# Fitting a Minibinder to Lumazine Synthase

A phenylalanine sat on a target helix, just past a glycine-rich loop, offering a broad, nonpolar ring to pack against. It belonged to our target, 6,7-dimethyl-8-ribityllumazine synthase from Ferrimicrobium, and facing it was a helical minibinder of 77 residues.

The target: MAGYEEVHGQGDRSGYEELTGQLHAFPGDRFAIVASEFNQVIVDPLLAGARAGFHTVGVSDSALTVVWVPGALEIAGAIHQLLVSRSVTGVVALGAVVRGETSHYDVVVNQSASQLMTLAATSEIPIVNGVLTVENIEQGLNRAGGKDGNKGFDAALSLVRLVDLYRRMVKE

The starting binder: SYEEALQFLYDRGERYDVFGTDEPAEKTYEAVISAYEEYKKVLDETDDLGEIARAQDNFAGAIDNFSDDLNRLAAAQ

Structure prediction before any mutation:
């Protein structure tokens, strides 16, 4: 722990300060996962991956809240409601939008991503986008624990790092 | 990455004096390593998404079990 902080939090070797988030969570931290129900065959393993990521850094299930919404377009609104109604340390968005034979794919992908980016940029609470946008179910499964890793797992670790980074930005 | 997580879990095990000291946590740690090696083997040997998903679930479950032991040890300290 101290070795990490000394290496990353002490940037005097290059003449500028360098801040990096570490995989460090505190017992009072409370995380939320907002997951879309659409394409649950992909989202369920994303959620399992996110939970495993939080468990890896010592965040137990008792510190997690999972909020289910119908689809990717409902994620941002639910996050907003969560942020105004609860004290949470950070949020991971999980979902899967599969390019099908419908023209609505581009609308869902672009609107969902835009809304999440706006929330993340204006919120004091870190928000990580773990919504998959894929060509088919198999590609989604590959990114939910297959050959391409697990985006939910990576999103949870990224969120913990981002929370730690934001804390370092404020504290003296 | 899963490799980063494994290193982090090992470091936590050292921090809480697991190795050579707490047999239950040593066993759950060994299960994490075994499940990861099997998961890597499955990823190398097949494109069957069902087999890969099962191997990932086994690995994630092993992480859960070891993390529970680590949290028990942390609470005792």
């Amino acid at each position: 722990m101290a070795g990490y902080e000394e290496v990353h939090g002490q940037g005097d070797r290059s003449g500028y300060e360098e801040l990096t988030g570490q995989l460090h969570a505190f017992p009072g931290d409370r995380f939320a996962i907002v997951a879309s129900e659409f394409n649950q065959v992909i989202v369920d393993p994303l959620l399992a991956g996110a939970r495993a990521g939080f468990h890896t850094v010592g965040v137990s299930d008792s510190a997690l809240t999972v909020v289910w919404v119908p689809g990717a377009l409902e994620i941002a609104g639910a996050i907003h409601q969560l942020l105004v109604s609860r004290s949470v340390t950070g949020v991971v968005a999980l979902g899967a939008v599969v390019r099908g034979e419908t023209s609505h794919y581009d609308v869902v992908v672009n609107q969902s991503a835009s809304q999440l980016m706006t929330l993340a940029a204006t919120s004091e609470i870190p928000i990580v986008n773990g919504v998959l946008t894929v060509e088919n179910i198999e590609q989604g499964l590959n990114r939910a624990g297959g050959k391409d890793g697990n985006k939910g797992f990576d999103a949870a670790l990224s969120l913990v790092r981002l929370v730690d980074l934001y804390r370092r930005m404020v504290k003296e | 990455s899963y490799e980063e997580a494994l290193q982090f879990l090992y470091d936590r095990g050292e921090r809480y004096d697991v190795f050579g000291t707490d047999e239950p946590a040593e066993k759950t740690y060994e299960a994490v390593i075994s499940a990861y090696e099997e998961y890597k083997k499955v990823l190398d040997e097949t494109d069957d998404l069902g087999e890969i998903a099962r191997a990932q679930d086994n690995f994630a479950g092993a992480i859960d079990n070891f993390s529970d032991d680590l949290n028990r040890l942390a609470a005792a300290q």

That phenylalanine was F153, and the site also took in target H55 and T56 on another helix. Computation, not experiment, supplied every structure and every effect on binding. Each trial began from the current lead, the best design up to that point.

## The face around target T56 and F153

Trial 1 added L9Q and L49I, and predicted binding became far weaker. Binder L9, on helix 1, had rested against target T56, and L49, on helix 3, against target L141. The variant had no reliable placement, so its contacts could not explain the loss.

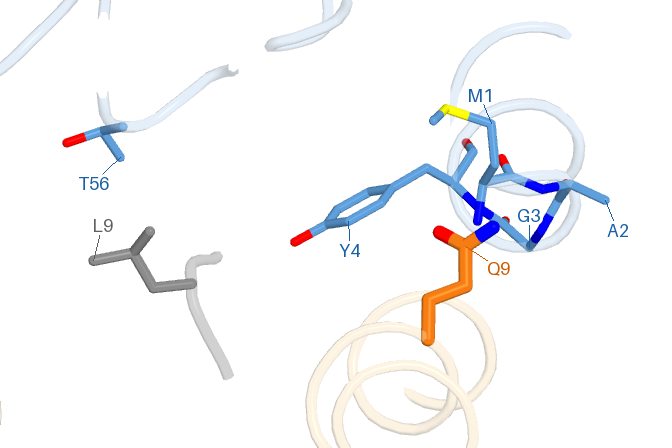
L9Q overlaid on the earlier pose near target Y4 and T56, with the old side chain gray, the new one orange and target residues blue. Throughout, dashed lines are the polar contacts of just the one model drawn; some don't hold up in repeat predictions, and the text doesn't count them.

Trial 2 combined S1D and F8V, and all told, the variant was modelled to bind much more strongly. Binder F8 had touched target L23, T56 and V57, and valine kept the first two. Position 1 lost its faint contacts. A smaller side chain may have seated helix 1 better, though neither replacement was isolated. This became the current lead.

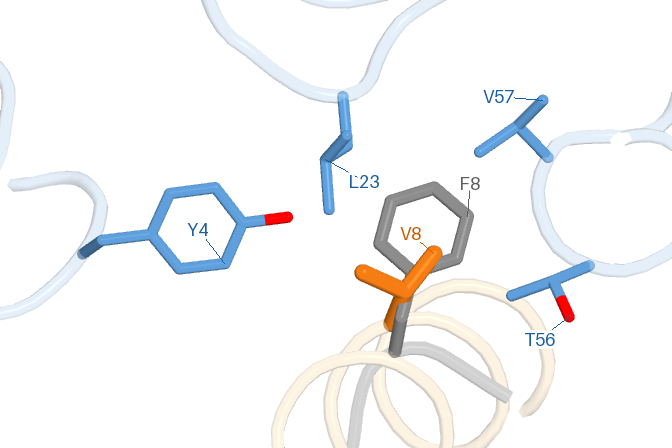
F8V beside target L23, T56 and V57.

With Y2Q and V8Q in trial 3, the complex was expected to form far less readily. Binder Y2 had covered target F153, while V8 met target L23 and T56. No convincing pose emerged, perhaps because flexible, polar glutamine suited one or both patches poorly.

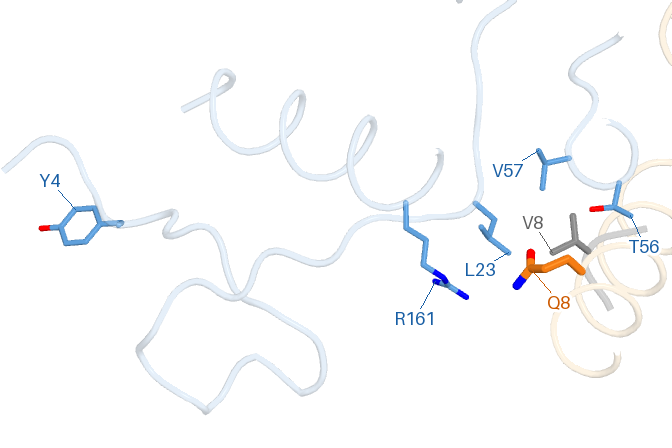
V8Q among target L23, T56, V57 and R161.

Here is what L9F and S67G did in trial 4: they sharply lowered predicted affinity. Binder L9 had leaned on target T56, and S67, on helix 3, had hydrogen-bonded to the backbone of target H55. The pose became uncertain. The ring may have crowded the interface, or glycine loosened its helix.

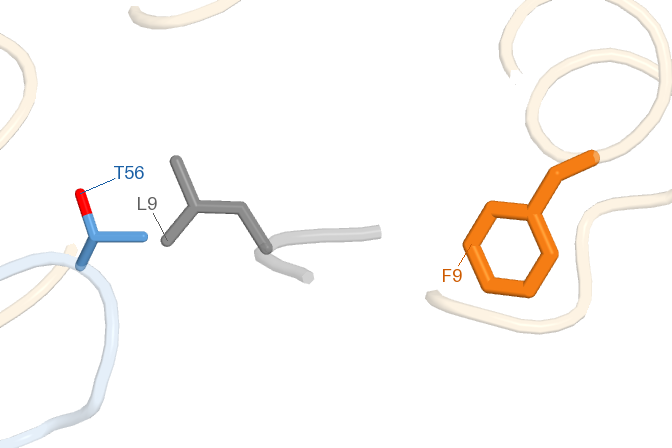
L9F overlaid on the earlier pose beside target T56.

## Between the glycine-rich loop and binder helix 1

Against the current lead, trial 5's R15L and L43H likely lost heavily on computed binding. Binder R15 had only grazed target H24, whereas L43, on helix 2, lay against target G146 and K147, its backbone hydrogen-bonding to the latter. Polar histidine may have disturbed that fit, but there was no dependable pose to check.

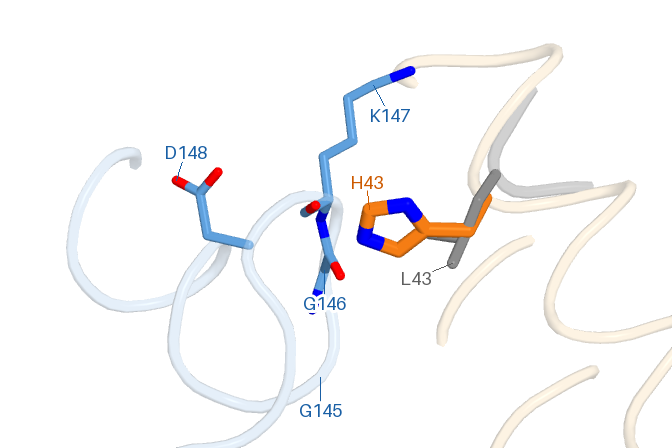
L43H overlaid on the earlier pose along target G145 to D148.

The computed interface for V8L, in trial 6, was likely worse than the current lead's. Leucine kept target L23 and T56 and reached V57, but a backbone hydrogen bond from binder T46 to target K147 disappeared. Extra reach here apparently came at a cost elsewhere.

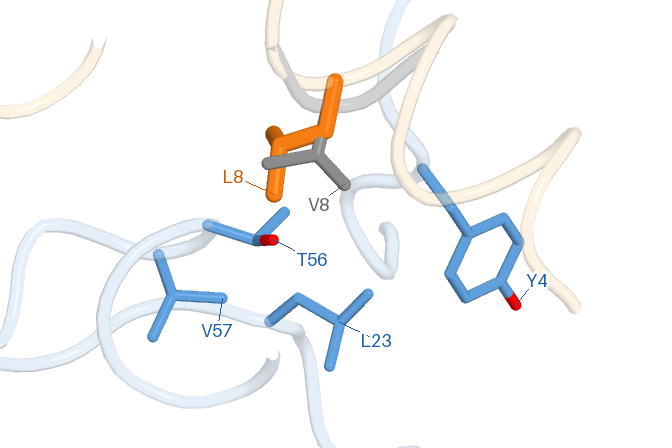
V8L beside target L23, T56 and V57.

Adding A5R and I52Y in trial 7 made predicted binding much weaker. Binder A5 had nestled against target T56 and F153, while I52, on helix 3, skimmed target G145 and G146. Both replacements added bulk, and either could have caused the loss of a credible pose.

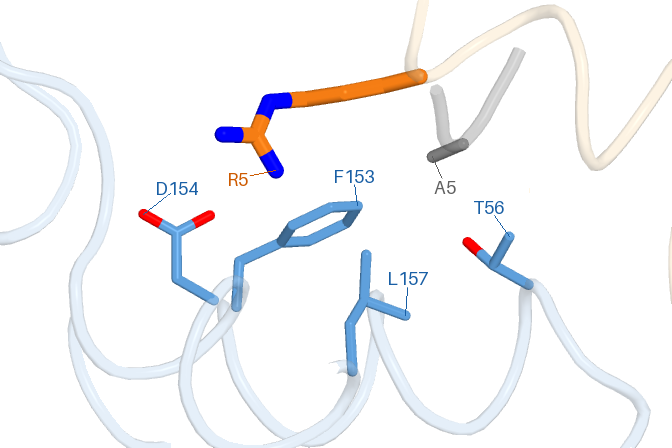
A5R overlaid on the earlier pose near target T56, F153 and D154.

All told, trial 8's L49I variant was predicted to bind about as well as the current lead. Isoleucine kept target L141 and added E138 and N142, while binder Y39 lost its hydrogen bond to target G145. The replacement was not kept, but its tolerance here suggested that L9Q had been the trouble in trial 1.

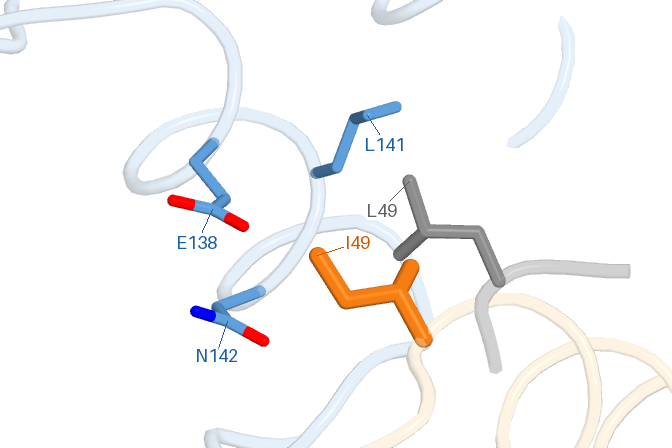
L49I against target E138, L141 and N142.

## The helical face, from target H55 to R161

When the binder underwent A5L in trial 9, the complex was expected to form far less readily. Alanine's packing against target T56 and F153 gave way to an unresolved pose. Leucine is also nonpolar and comfortable in helices, so size was the likely problem.

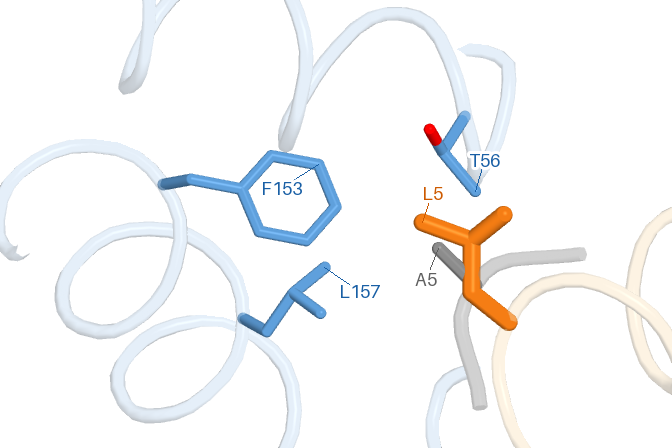
A5L near target T56, F153 and L157.

In trial 10, A5R and D64N greatly lowered computed affinity. Binder R5 kept target F153 and formed a salt bridge with D154, but left T56. Binder N64 hydrogen-bonded to target H55 and removed a negative charge near target D61. Yet binder E4 lost target L23 and R161, and L43 lost its hydrogen bond to target K147. Attractive new pairings apparently could not repay the disruption.

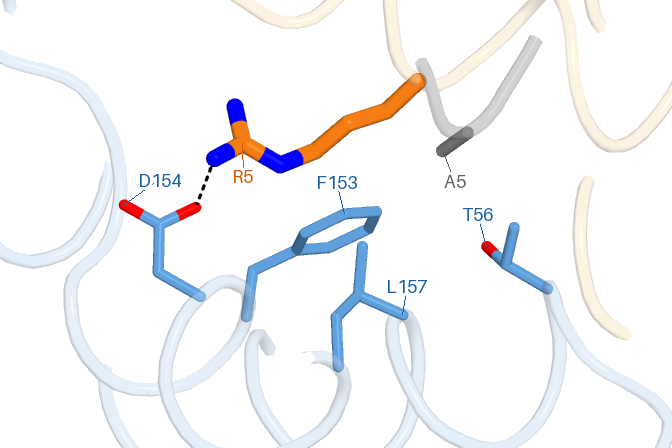
A5R with target T56, F153, D154 and L157.

Trial 11, with A5E and I63V, likely lost to the current lead on predicted binding, and by a wide margin. Binder A5 again grew beside target T56 and F153, while I63, which had touched target H55, shrank. Crowding at position 5 was plausible, but no trustworthy pose confirmed it.

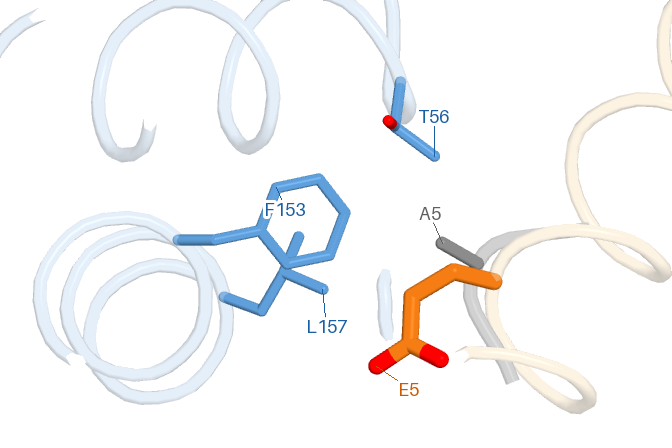
A5E near target T56, F153 and L157.

For L9P and D64R in trial 12, the modelled interface was likely far worse than the current lead's. Binder L9 had contacted target T56, and D64 target H55. Arginine might have complemented target D61, but proline tends to break a helix from within, and the binder found no settled position.

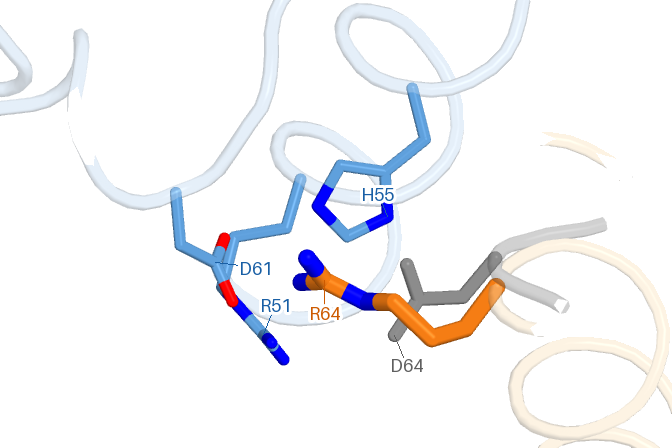
D64R overlaid on the earlier pose near target R51, H55 and D61.

Adding E4A and L9R in trial 13 made expected binding far weaker. Binder position 4 lost target L23 and its salt bridge to R161. The binder adopted a different pose, with position 9 leaving target T56 and merely brushing N39. Either the lost charge or the new one could have displaced it.

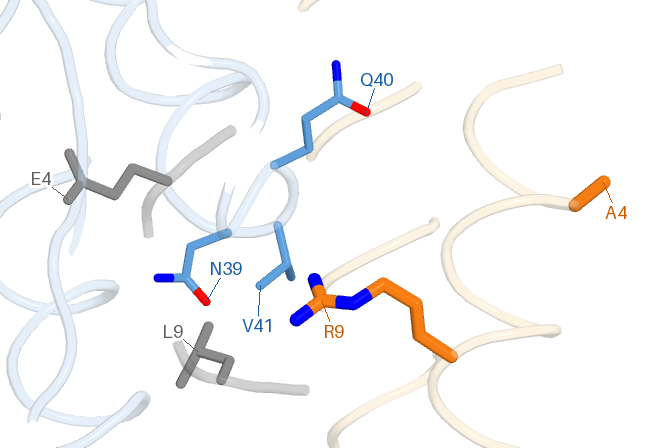
L9R and E4A, with the old binder overlaid on the new pose, near target N39, Q40 and V41.

## The surroundings of target N150 and F153

With A60F in trial 14, the complex was predicted to form more readily. Binder A60, on helix 3, had scarcely reached target A52. Phenylalanine spread across target A48, G49, A52, N150 and F153, although binder I63 lost target H55. The small target residues probably left a hollow that the ring could fill. This became the current lead.

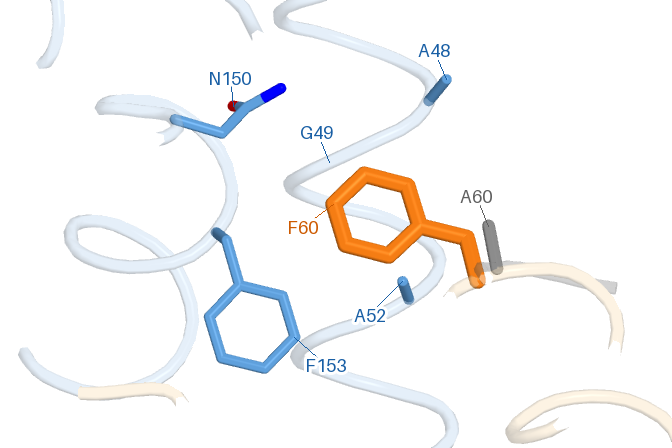
A60F among target A48, G49, A52, N150 and F153.

Here is what Y2P did in trial 15: it left predicted affinity about unchanged. Proline gave up most of tyrosine's contact with target F153, while binder R12 and I63 gained contacts around target H55, perhaps compensating. Proline is also easier to accommodate at a helix's start. The current lead stayed.

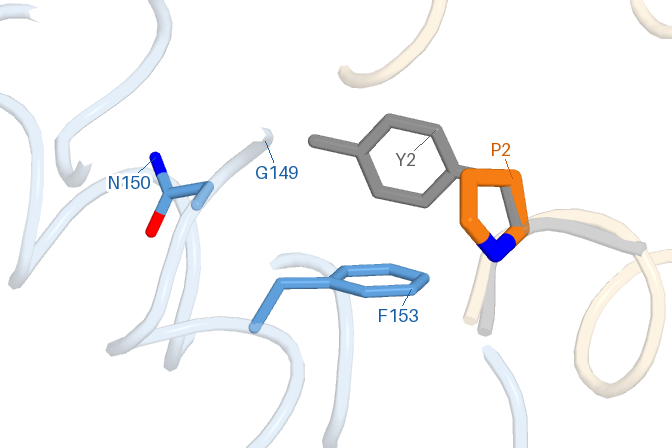
Y2P beside target G149, N150 and F153.

Against the current lead, trial 16's Y2F and V8T likely tied on computed binding and were not kept. Binder F2 still met target F153, and T8 still met target L23 and T56. Threonine resembles valine in shape, suggesting that a compact, branched side chain mattered more than strict hydrophobicity.

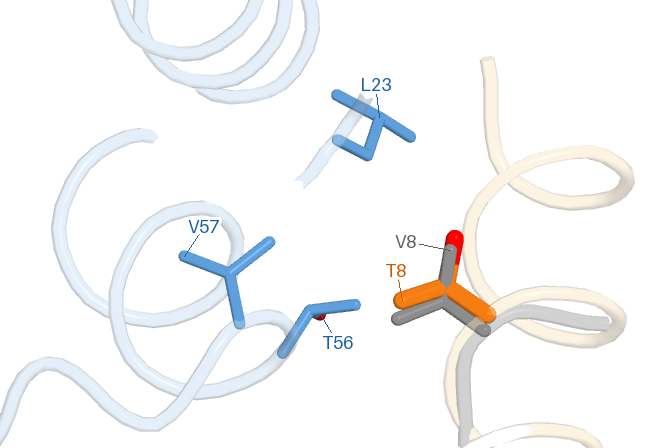
V8T beside target L23, T56 and V57.

## The loop backbone at target G145

The predicted interface for D1S and Q56T, in trial 17, was likely better than the current lead's. The restored binder S1 made a backbone hydrogen bond to target D154, which aspartate had only grazed and may have repelled. On helix 3, binder T56 kept glutamine's packing against target G145 and added a hydrogen bond to its backbone. Binder Y2 also gained target G149 and N150. Neither replacement could claim sole credit, and both entered the current lead.

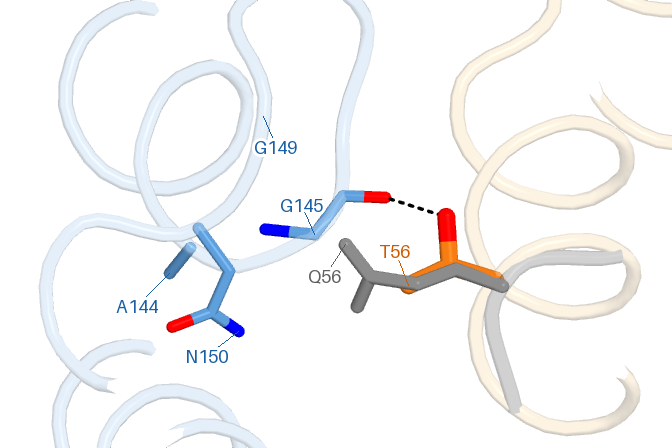
Q56T near target A144, G145, G149 and N150.

Adding Y39E in trial 18 made expected binding no different, and it was not kept. Binder Y39, on helix 2, had only skimmed target G146 and G149, and glutamate just brushed G146. There was probably little contact to lose.

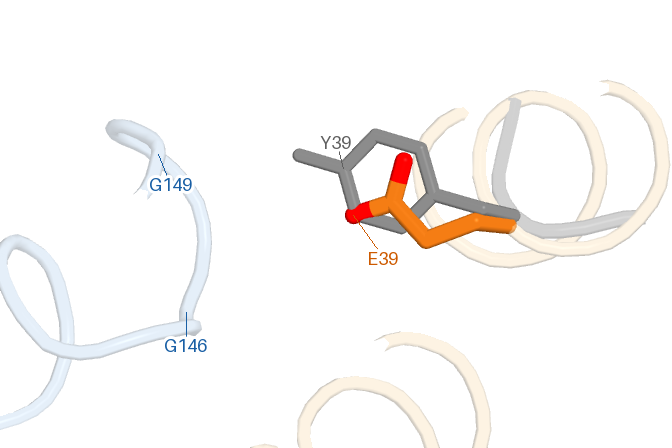
Y39E beside target G146 and G149.

## The whole interface

The best design came from trial 17. It carried F8V, Q56T and A60F, had a confidently modelled interface, and was predicted to bind far better than the start.

Its sequence: SYEEALQVLYDRGERYDVFGTDEPAEKTYEAVISAYEEYKKVLDETDDLGEIARATDNFFGAIDNFSDDLNRLAAAQ

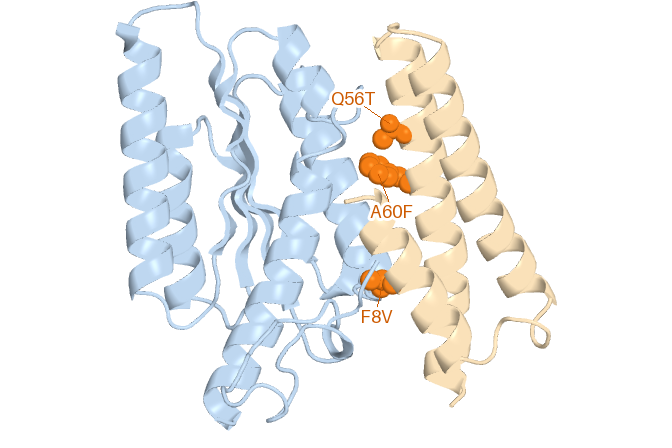
The final complex, with the target pale blue, the binder pale orange, and F8V, Q56T and A60F as orange spheres.

So what did this target want? On binder helix 1, the predictions favored a close fit against target L23, T56 and F153: tiny alanine at 5, compact valine or threonine at 8, and leucine at 9, though that leucine was never replaced alone. Binder E4 and R12 flanked them with polar links to target R161 and the T56 backbone.

On helix 3, they favored an aromatic ring at 60 beside target A52 and F153, with short polar side chains at 56, 64 and 67 hydrogen-bonding to target G145 or H55. Nonpolar binder residues 43, 49 and 52 covered target L141 and the loop, while positions 2 and 39 tolerated change. The predictions argued against bulk at 5 and longer side chains at 8 and, less certainly, against disturbing binder L9, L43 or the E4 salt bridge.